# Tuning an antibody Fv against a DUF4242 domain-containing protein

The target was a DUF4242 domain-containing protein from Actinomycetes: MPRMVITHDVVEIERWLKGKDERAAALGAVGSDVTDFVAADGSTRIAVSATIHDRAALQALIDAPPPEVLAQMESHGVVPPLTVYVEQ

The starting binder was an antibody Fv: VH: QVQLVQSGAEVKKPGASVKVSCKASGYTFTMHFMNWVRQAPRQGLEWMGMINPYNGNTRYAQKFKDRVTMTRDTSTSTVYMELSSLRSEDTAVYYCARKYGGGVSGGYSDYWGQGTLVTVSS VL: DIVMTQTPLSLSVTPGQPASISCRSSESLENFFESNYLYWYLHKPGQPPQLLIYLASNRASGVPDRFSGSGSGTDFTLKISRVEAEDVGVYYCMQSLSGRPTFGGGTKVEIK

Here is the predicted structure of the unmutated complex.
Amino acid sequence: MPRMVITHDVVEIERWLKGKDERAAALGAVGSDVTDFVAADGSTRIAVSATIHDRAALQALIDAPPPEVLAQMESHGVVPPLTVYVEQ
Amino acid sequence: QVQLVQSGAEVKKPGASVKVSCKASGYTFTMHFMNWVRQAPRQGLEWMGMINPYNGNTRYAQKFKDRVTMTRDTSTSTVYMELSSLRSEDTAVYYCARKYGGGVSGGYSDYWGQGTLVTVSS
Amino acid sequence: DIVMTQTPLSLSVTPGQPASISCRSSESLENFFESNYLYWYLHKPGQPPQLLIYLASNRASGVPDRFSGSGSGTDFTLKISRVEAEDVGVYYCMQSLSGRPTFGGGTKVEIK
């Protein structure tokens, strides 16, 4: 199963990190082993890695997030755009 | 309720510039890119570009890159599209449209402004 | 730029009859996840464009089930199983794969 990395900006690192359990739960239907990363340079860029079980479902989640997922992203301080990297 | 309210119709001469505004309300302005799309008389829809209202970063259609500037004002939740060196073929209805979902690629426009007619005539 | 070609340019349809609109792209719209960045819009006179289909085959919220999208790669189809008077307008396909969306030329649907 391929690994994936999603990167984006956030408003505040601490606010985003507090959302870890909610993100892991939200991604649990499409993936596993969800891991958060912060930029080593002290910027507000972040990454999330995961093993993806359902690629079509993840794509739909990114492209047309349910309103509750969008609200969760907003509450965590997510700043679009999301950039997706796929293990080759 | 999501609303996008655009500035009124304009008449311009060739060589002039036009700046169309689009005021957003009913959602978190910085969470969604804003697209600009136009439609010339008896022609189809044409994407002009988009702006990230959080940081002001833009991406423009190749056809317009040398003549279009998109900006925003977060304090008034307003985006602007300015088109310079106007020609008669720039006569069109200009729409702002909120981008829902996706990143730079993917996603779609879910709410549109009412449109702004720009007429370029000599 | 990815060129989007729609056929036909117009359709005149007896009410209650099916309609089919074709959209072809100059390059594949399939991403790494085998999803297709292809969207269908309806532009009715006096109204802003309205999304009908996203990711080639998913109906947008509130869109009647008589609308369906299909296809992959470079060839896509929008079908209306029974055309109604409210379906009159110009239909556009759009791609968003390249980060520079482009629209097809449009297909005008009329009731005869």

Numbering runs sequentially along each chain, and binder residues are marked VH or VL. Nothing here was measured; every structure and outcome was predicted.

The site spanned target helices, loops and strands. VL CDR-L1 covered target M4, R55, Q59, V84 and V86, while VH CDR-H3 lay along I62 to P65. VH CDR-H1 reached target E74 and, with CDR-H2, the loop from V79 to P81. Each round tested a mutation on the incumbent, the best design so far.

## Round 1: VL N31L

VL N31L left predicted binding flat against the incumbent. The CDR-L1 asparagine had hydrogen-bonded to target Q59, which nonpolar leucine only grazed. VL F33 also lost target V84, and VL E34 its salt bridge to target R55. These losses apparently cost little overall, but the mutation was not kept.

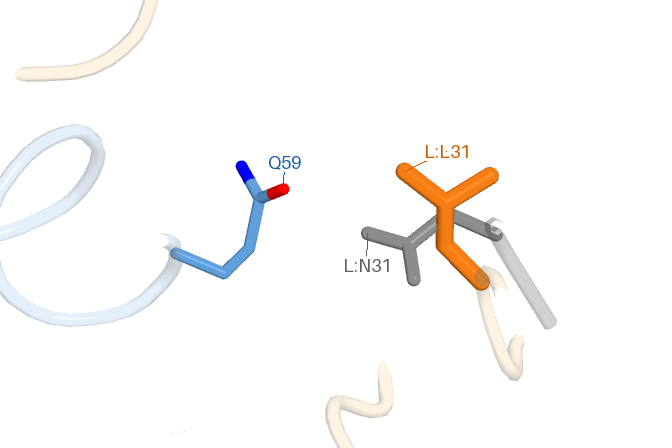
VL N31L beside target Q59, with the old side chain gray, the new one orange and target residues blue. The close-ups each come from a single predicted structure, whose polar contacts are dashed; the discussion ignores those that don't recur across predictions.

## Round 2: VH N52D

With VH N52D, affinity was expected to decrease sharply. The CDR-H2 asparagine had hydrogen-bonded to the backbone of target P80, and the variant had no reliable pose. Proline's backbone offers only an acceptor, so charged aspartate probably lacked the necessary donor.

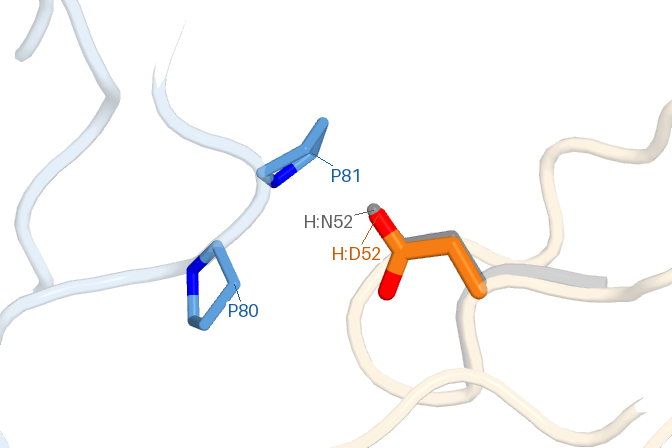
VH N52D beside target P80 and P81.

## Round 3: VH M31S

In modelled binding, the VH M31S variant was severely impaired. The CDR-H1 methionine had rested against target E74; with serine, the binder could not be placed confidently. Serine may have been too short to replace that packing.

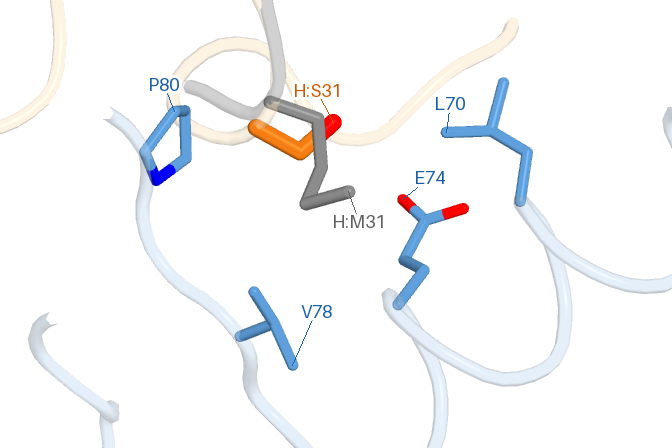
VH M31S with target L70, E74, V78 and P80.

## Round 4: VH Y54L

Prediction placed VH Y54L far below the incumbent. The CDR-H2 tyrosine had covered target V11 and V79, and leucine gave no dependable complex. Hydrophobicity alone seemed insufficient, perhaps because the valines needed the ring's reach and flat face.

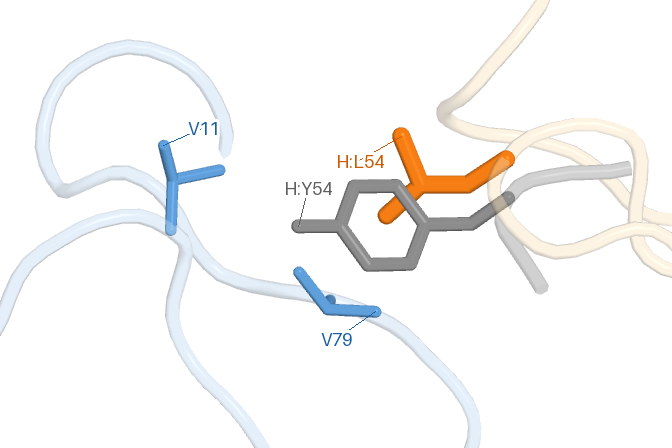
VH Y54L beside target V11 and V79.

## Round 5: VL F33R

VL F33R was predicted to be strongly affinity-lowering. The CDR-L1 phenylalanine had nestled among target M4, R55, Q59, V84 and V86, whereas the variant's pose was uncertain. A positive charge probably suited neither this largely nonpolar patch nor the neighbouring R55.

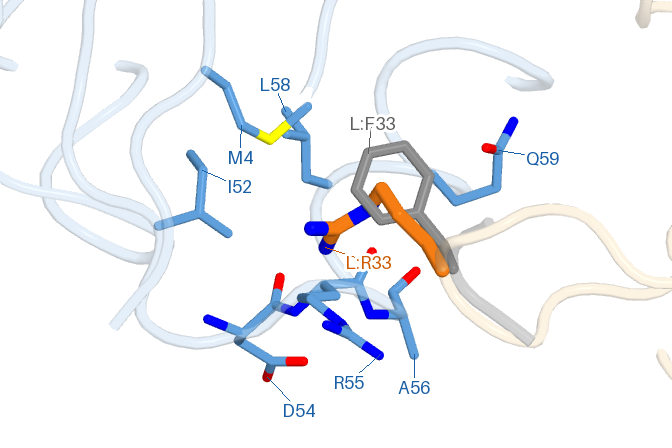
VL F33R laid onto the earlier pose, with target residues including M4, R55, L58 and Q59.

## Round 6: VH M31W

When VH M31W was applied, the hold on the target was expected to weaken greatly. Methionine's packing against target E74 gave way to an unreliable pose. Since small serine and bulky tryptophan both fared badly, the position seemed to prefer a slender, flexible chain.

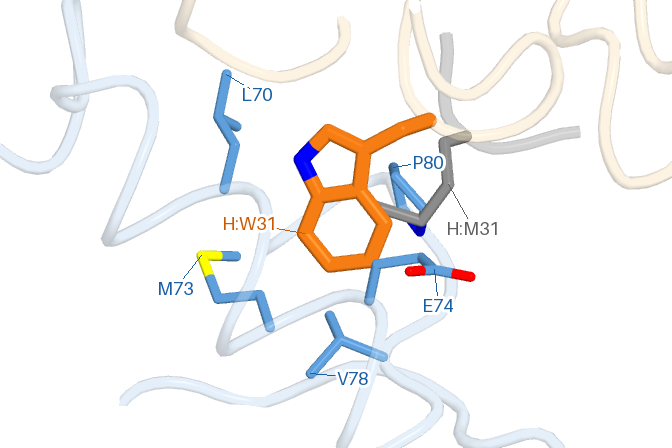
VH M31W with target L70, M73, E74, V78 and P80.

## Round 7: VH G106D

VH G106D left computed binding flat and was not kept. The CDR-H3 glycine had brushed target D63; aspartate found no lasting partner.

Gains elsewhere may have offset losses. VH G102 added a backbone hydrogen bond with target L82, and VL F32 met target M4 and R55. Meanwhile VL F33, S35 and L55 lost their packing against target V86, Q59 and D63, respectively.

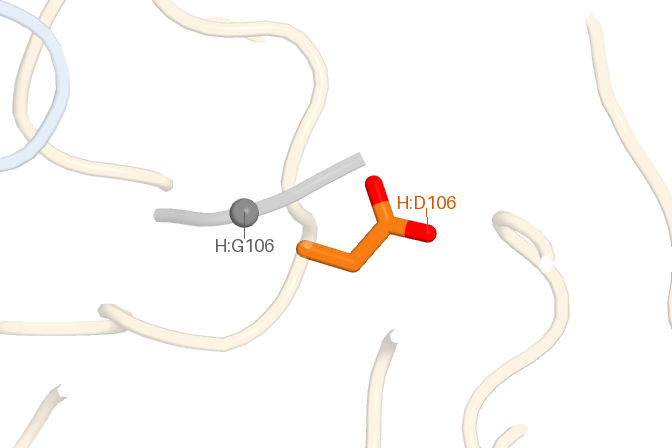
VH G106D, with the old binder laid onto the new pose and no target residue close enough to draw.

## Round 8: VH G101A

With VH G101A, affinity was expected to stay put. The CDR-H3 glycine had skimmed target I62, D63 and P65. Alanine packed against D63 while VL L55 lost its contact with that residue, a seemingly even trade. The incumbent stayed.

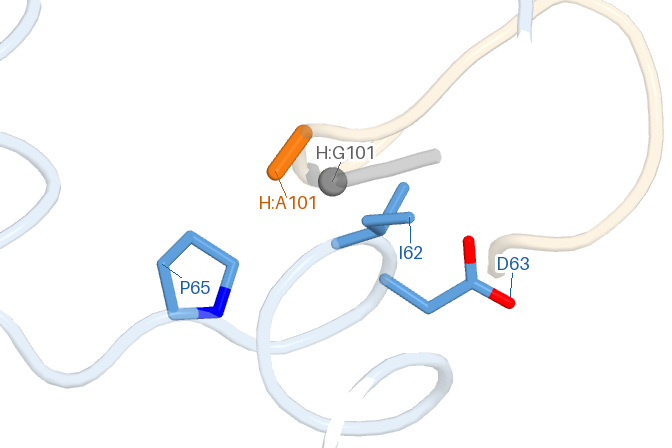
VH G101A beside target I62, D63 and P65.

## Round 9: VH G101K

Predicted binding of the VH G101K variant was badly impaired. Glycine had sat close to target D63, a plausible salt-bridge partner for lysine, yet no trustworthy pose emerged. The position probably had room for alanine's methyl group but not for a long, charged chain.

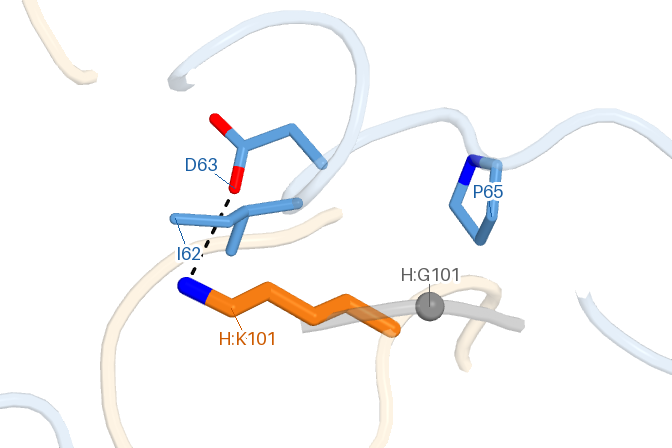
VH G101K beside target I62, D63 and P65.

## Round 10: VL N31D

Modelling placed VL N31D level with the incumbent, which was retained. The hydrogen bond to target Q59 faded to a glancing contact, and VL E34 again lost its salt bridge to target R55. As with leucine, neither interaction appeared essential.

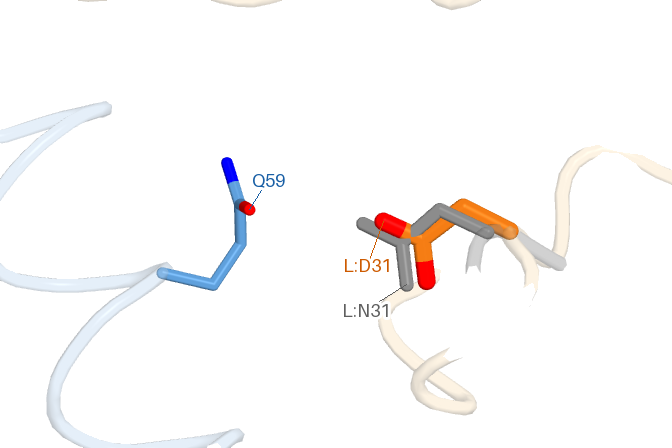
VL N31D beside target Q59.

## Round 11: VH V104I

VH V104I was predicted to be affinity-enhancing, and the variant became the incumbent. Both valine and isoleucine packed against target P81 from CDR-H3. The extra carbon may have fitted the proline ring more snugly. The gain came despite the loss of the salt bridge between VL E34 and target R55.

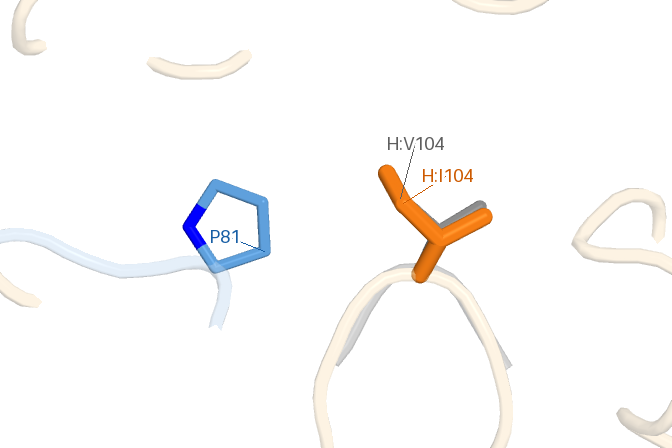
VH V104I beside target P81.

## Round 12: VH G107M

Under VH G107M, binding was expected to weaken. The CDR-H3 glycine's backbone had hydrogen-bonded to target D63, whereas methionine made no stable contact. Hydrogen bonds from VH G102 to target I62 and VL Y39 to target D63 also vanished, as did VL S35's packing against target Q59. Adding a side chain probably distorted the loop, and glycine was retained.

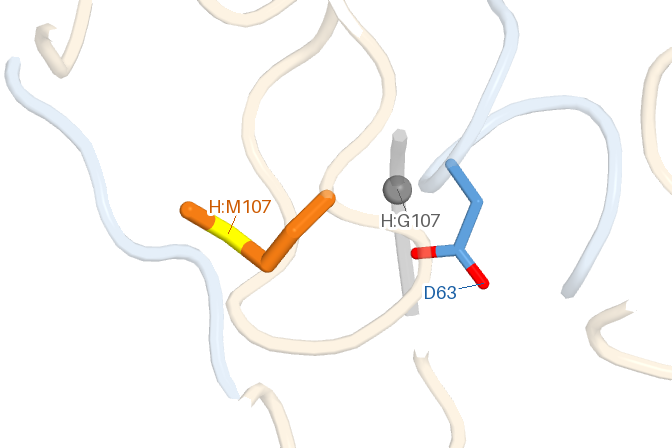
VH G107M beside target D63.

## Round 13: VL Y37D

VL Y37D left predicted binding flat and was not carried forward. The CDR-L1 tyrosine had leaned on target Q59. Aspartate hydrogen-bonded to it instead, but brought a like charge near target D63.

VH H32, VH G102 and VL F32 gained contacts with target L70, L82 and M4, respectively, while VH G107, VL F33 and VL S35 lost theirs with D63, V86 and Q59. These effects apparently cancelled.

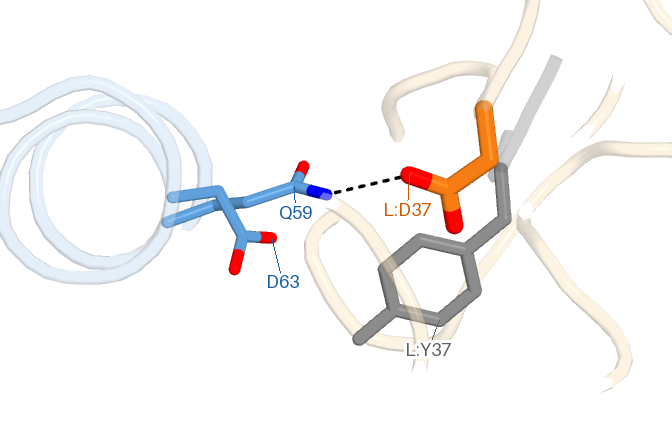
VL Y37D beside target Q59 and D63.

## Round 14: VH G106Y

With VH G106Y, affinity was expected to decrease, so the incumbent stood. Glycine had grazed target D63, and tyrosine made no persistent contact. VH G102 lost its hydrogen bond to target I62, and VH G107 and VL Y39 lost theirs to target D63. Because aspartate had been tolerated here, the ring's bulk was a likelier cause than the loss of glycine itself.

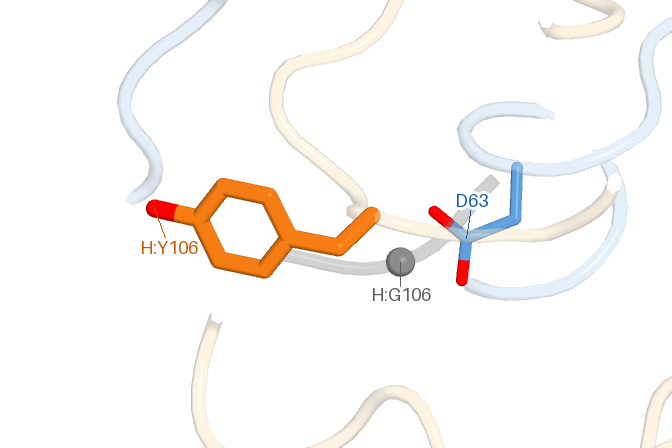
VH G106Y beside target D63.

## Round 15: VH N57D

In computed binding, the VH N57D variant was improved, and the mutation joined VH V104I in the incumbent. Neither asparagine nor aspartate at this CDR-H2 position touched the target consistently, so the contacts did not explain the gain.

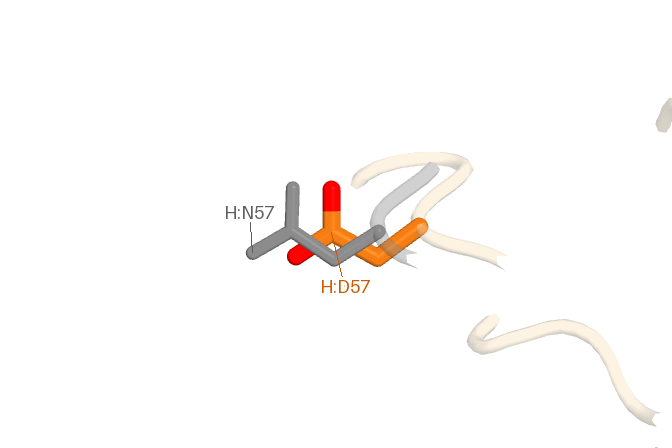
VH N57D, with no target residue close enough to draw.

## Round 16: VH M31D

Prediction put VH M31D far below the incumbent. Methionine by then lay against both target M73 and E74, and aspartate yielded no convincing pose. Repulsion from E74 may have contributed, but the serine and tryptophan results pointed to the loss of methionine's particular fit.

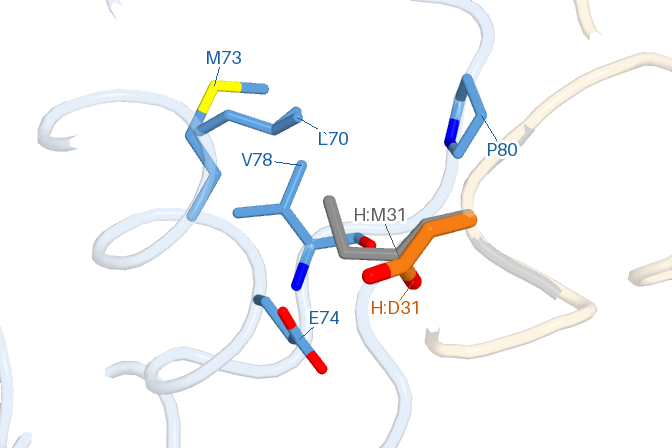
VH M31D laid onto the earlier pose, with target L70, M73, E74, V78 and P80.

## Round 17: VH G103T

VH G103T was predicted to be affinity-enhancing and was kept. The CDR-H3 glycine had only skirted target I62, P81 and L82. Threonine packed against target I62, D63 and L82, and hydrogen-bonded to D63 through both backbone and side chain. Its methyl and hydroxyl groups probably suited this mixed nonpolar and acidic surface. VH G102 also gained a backbone hydrogen bond to target D63, and VL E34 settled against target R55.

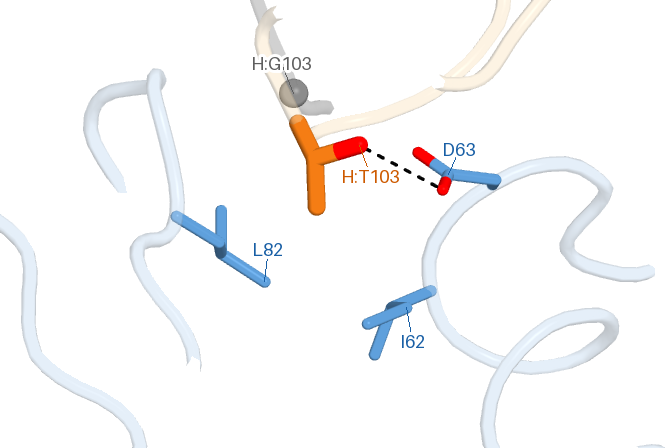
VH G103T beside target I62, D63 and L82.

## The final design

The best design carried VH N57D, G103T and V104I with VL unchanged. It was predicted to bind far better than the start, through a confidently modelled interface.

Final sequences: VH: QVQLVQSGAEVKKPGASVKVSCKASGYTFTMHFMNWVRQAPRQGLEWMGMINPYNGDTRYAQKFKDRVTMTRDTSTSTVYMELSSLRSEDTAVYYCARKYGGTISGGYSDYWGQGTLVTVSS VL: DIVMTQTPLSLSVTPGQPASISCRSSESLENFFESNYLYWYLHKPGQPPQLLIYLASNRASGVPDRFSGSGSGTDFTLKISRVEAEDVGVYYCMQSLSGRPTFGGGTKVEIK

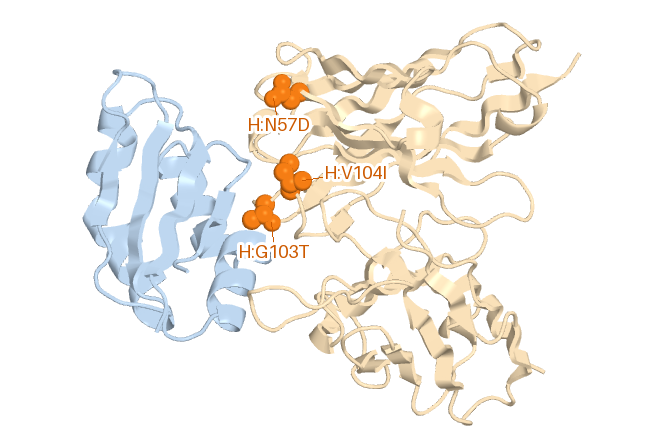
The final complex, with the target pale blue, the binder pale orange and the mutated side chains as orange spheres.

## What the target wanted

The predictions favored modest additions to CDR-H3: a small side chain able to pack and hydrogen-bond at VH 103, facing target I62, D63 and L82, and isoleucine at VH 104, against P81. They also favored aspartate at VH 57, for no evident structural reason.

Around that loop, they favored keeping flexible methionine at VH 31, a hydrogen-bond donor at VH 52, and aromatic rings at VH 54 and VL 33, although the last three each faced only one alternative. VH T28, F33 and Y100 contacted the target in both the starting and final designs but went untested. VL 31 and VL 37 tolerated the mutations tried.

The changes to avoid, according to the predictions, were long or bulky side chains at VH 101, 106 and 107, arginine at VL 33, and aspartate at VH 31 or VH 52.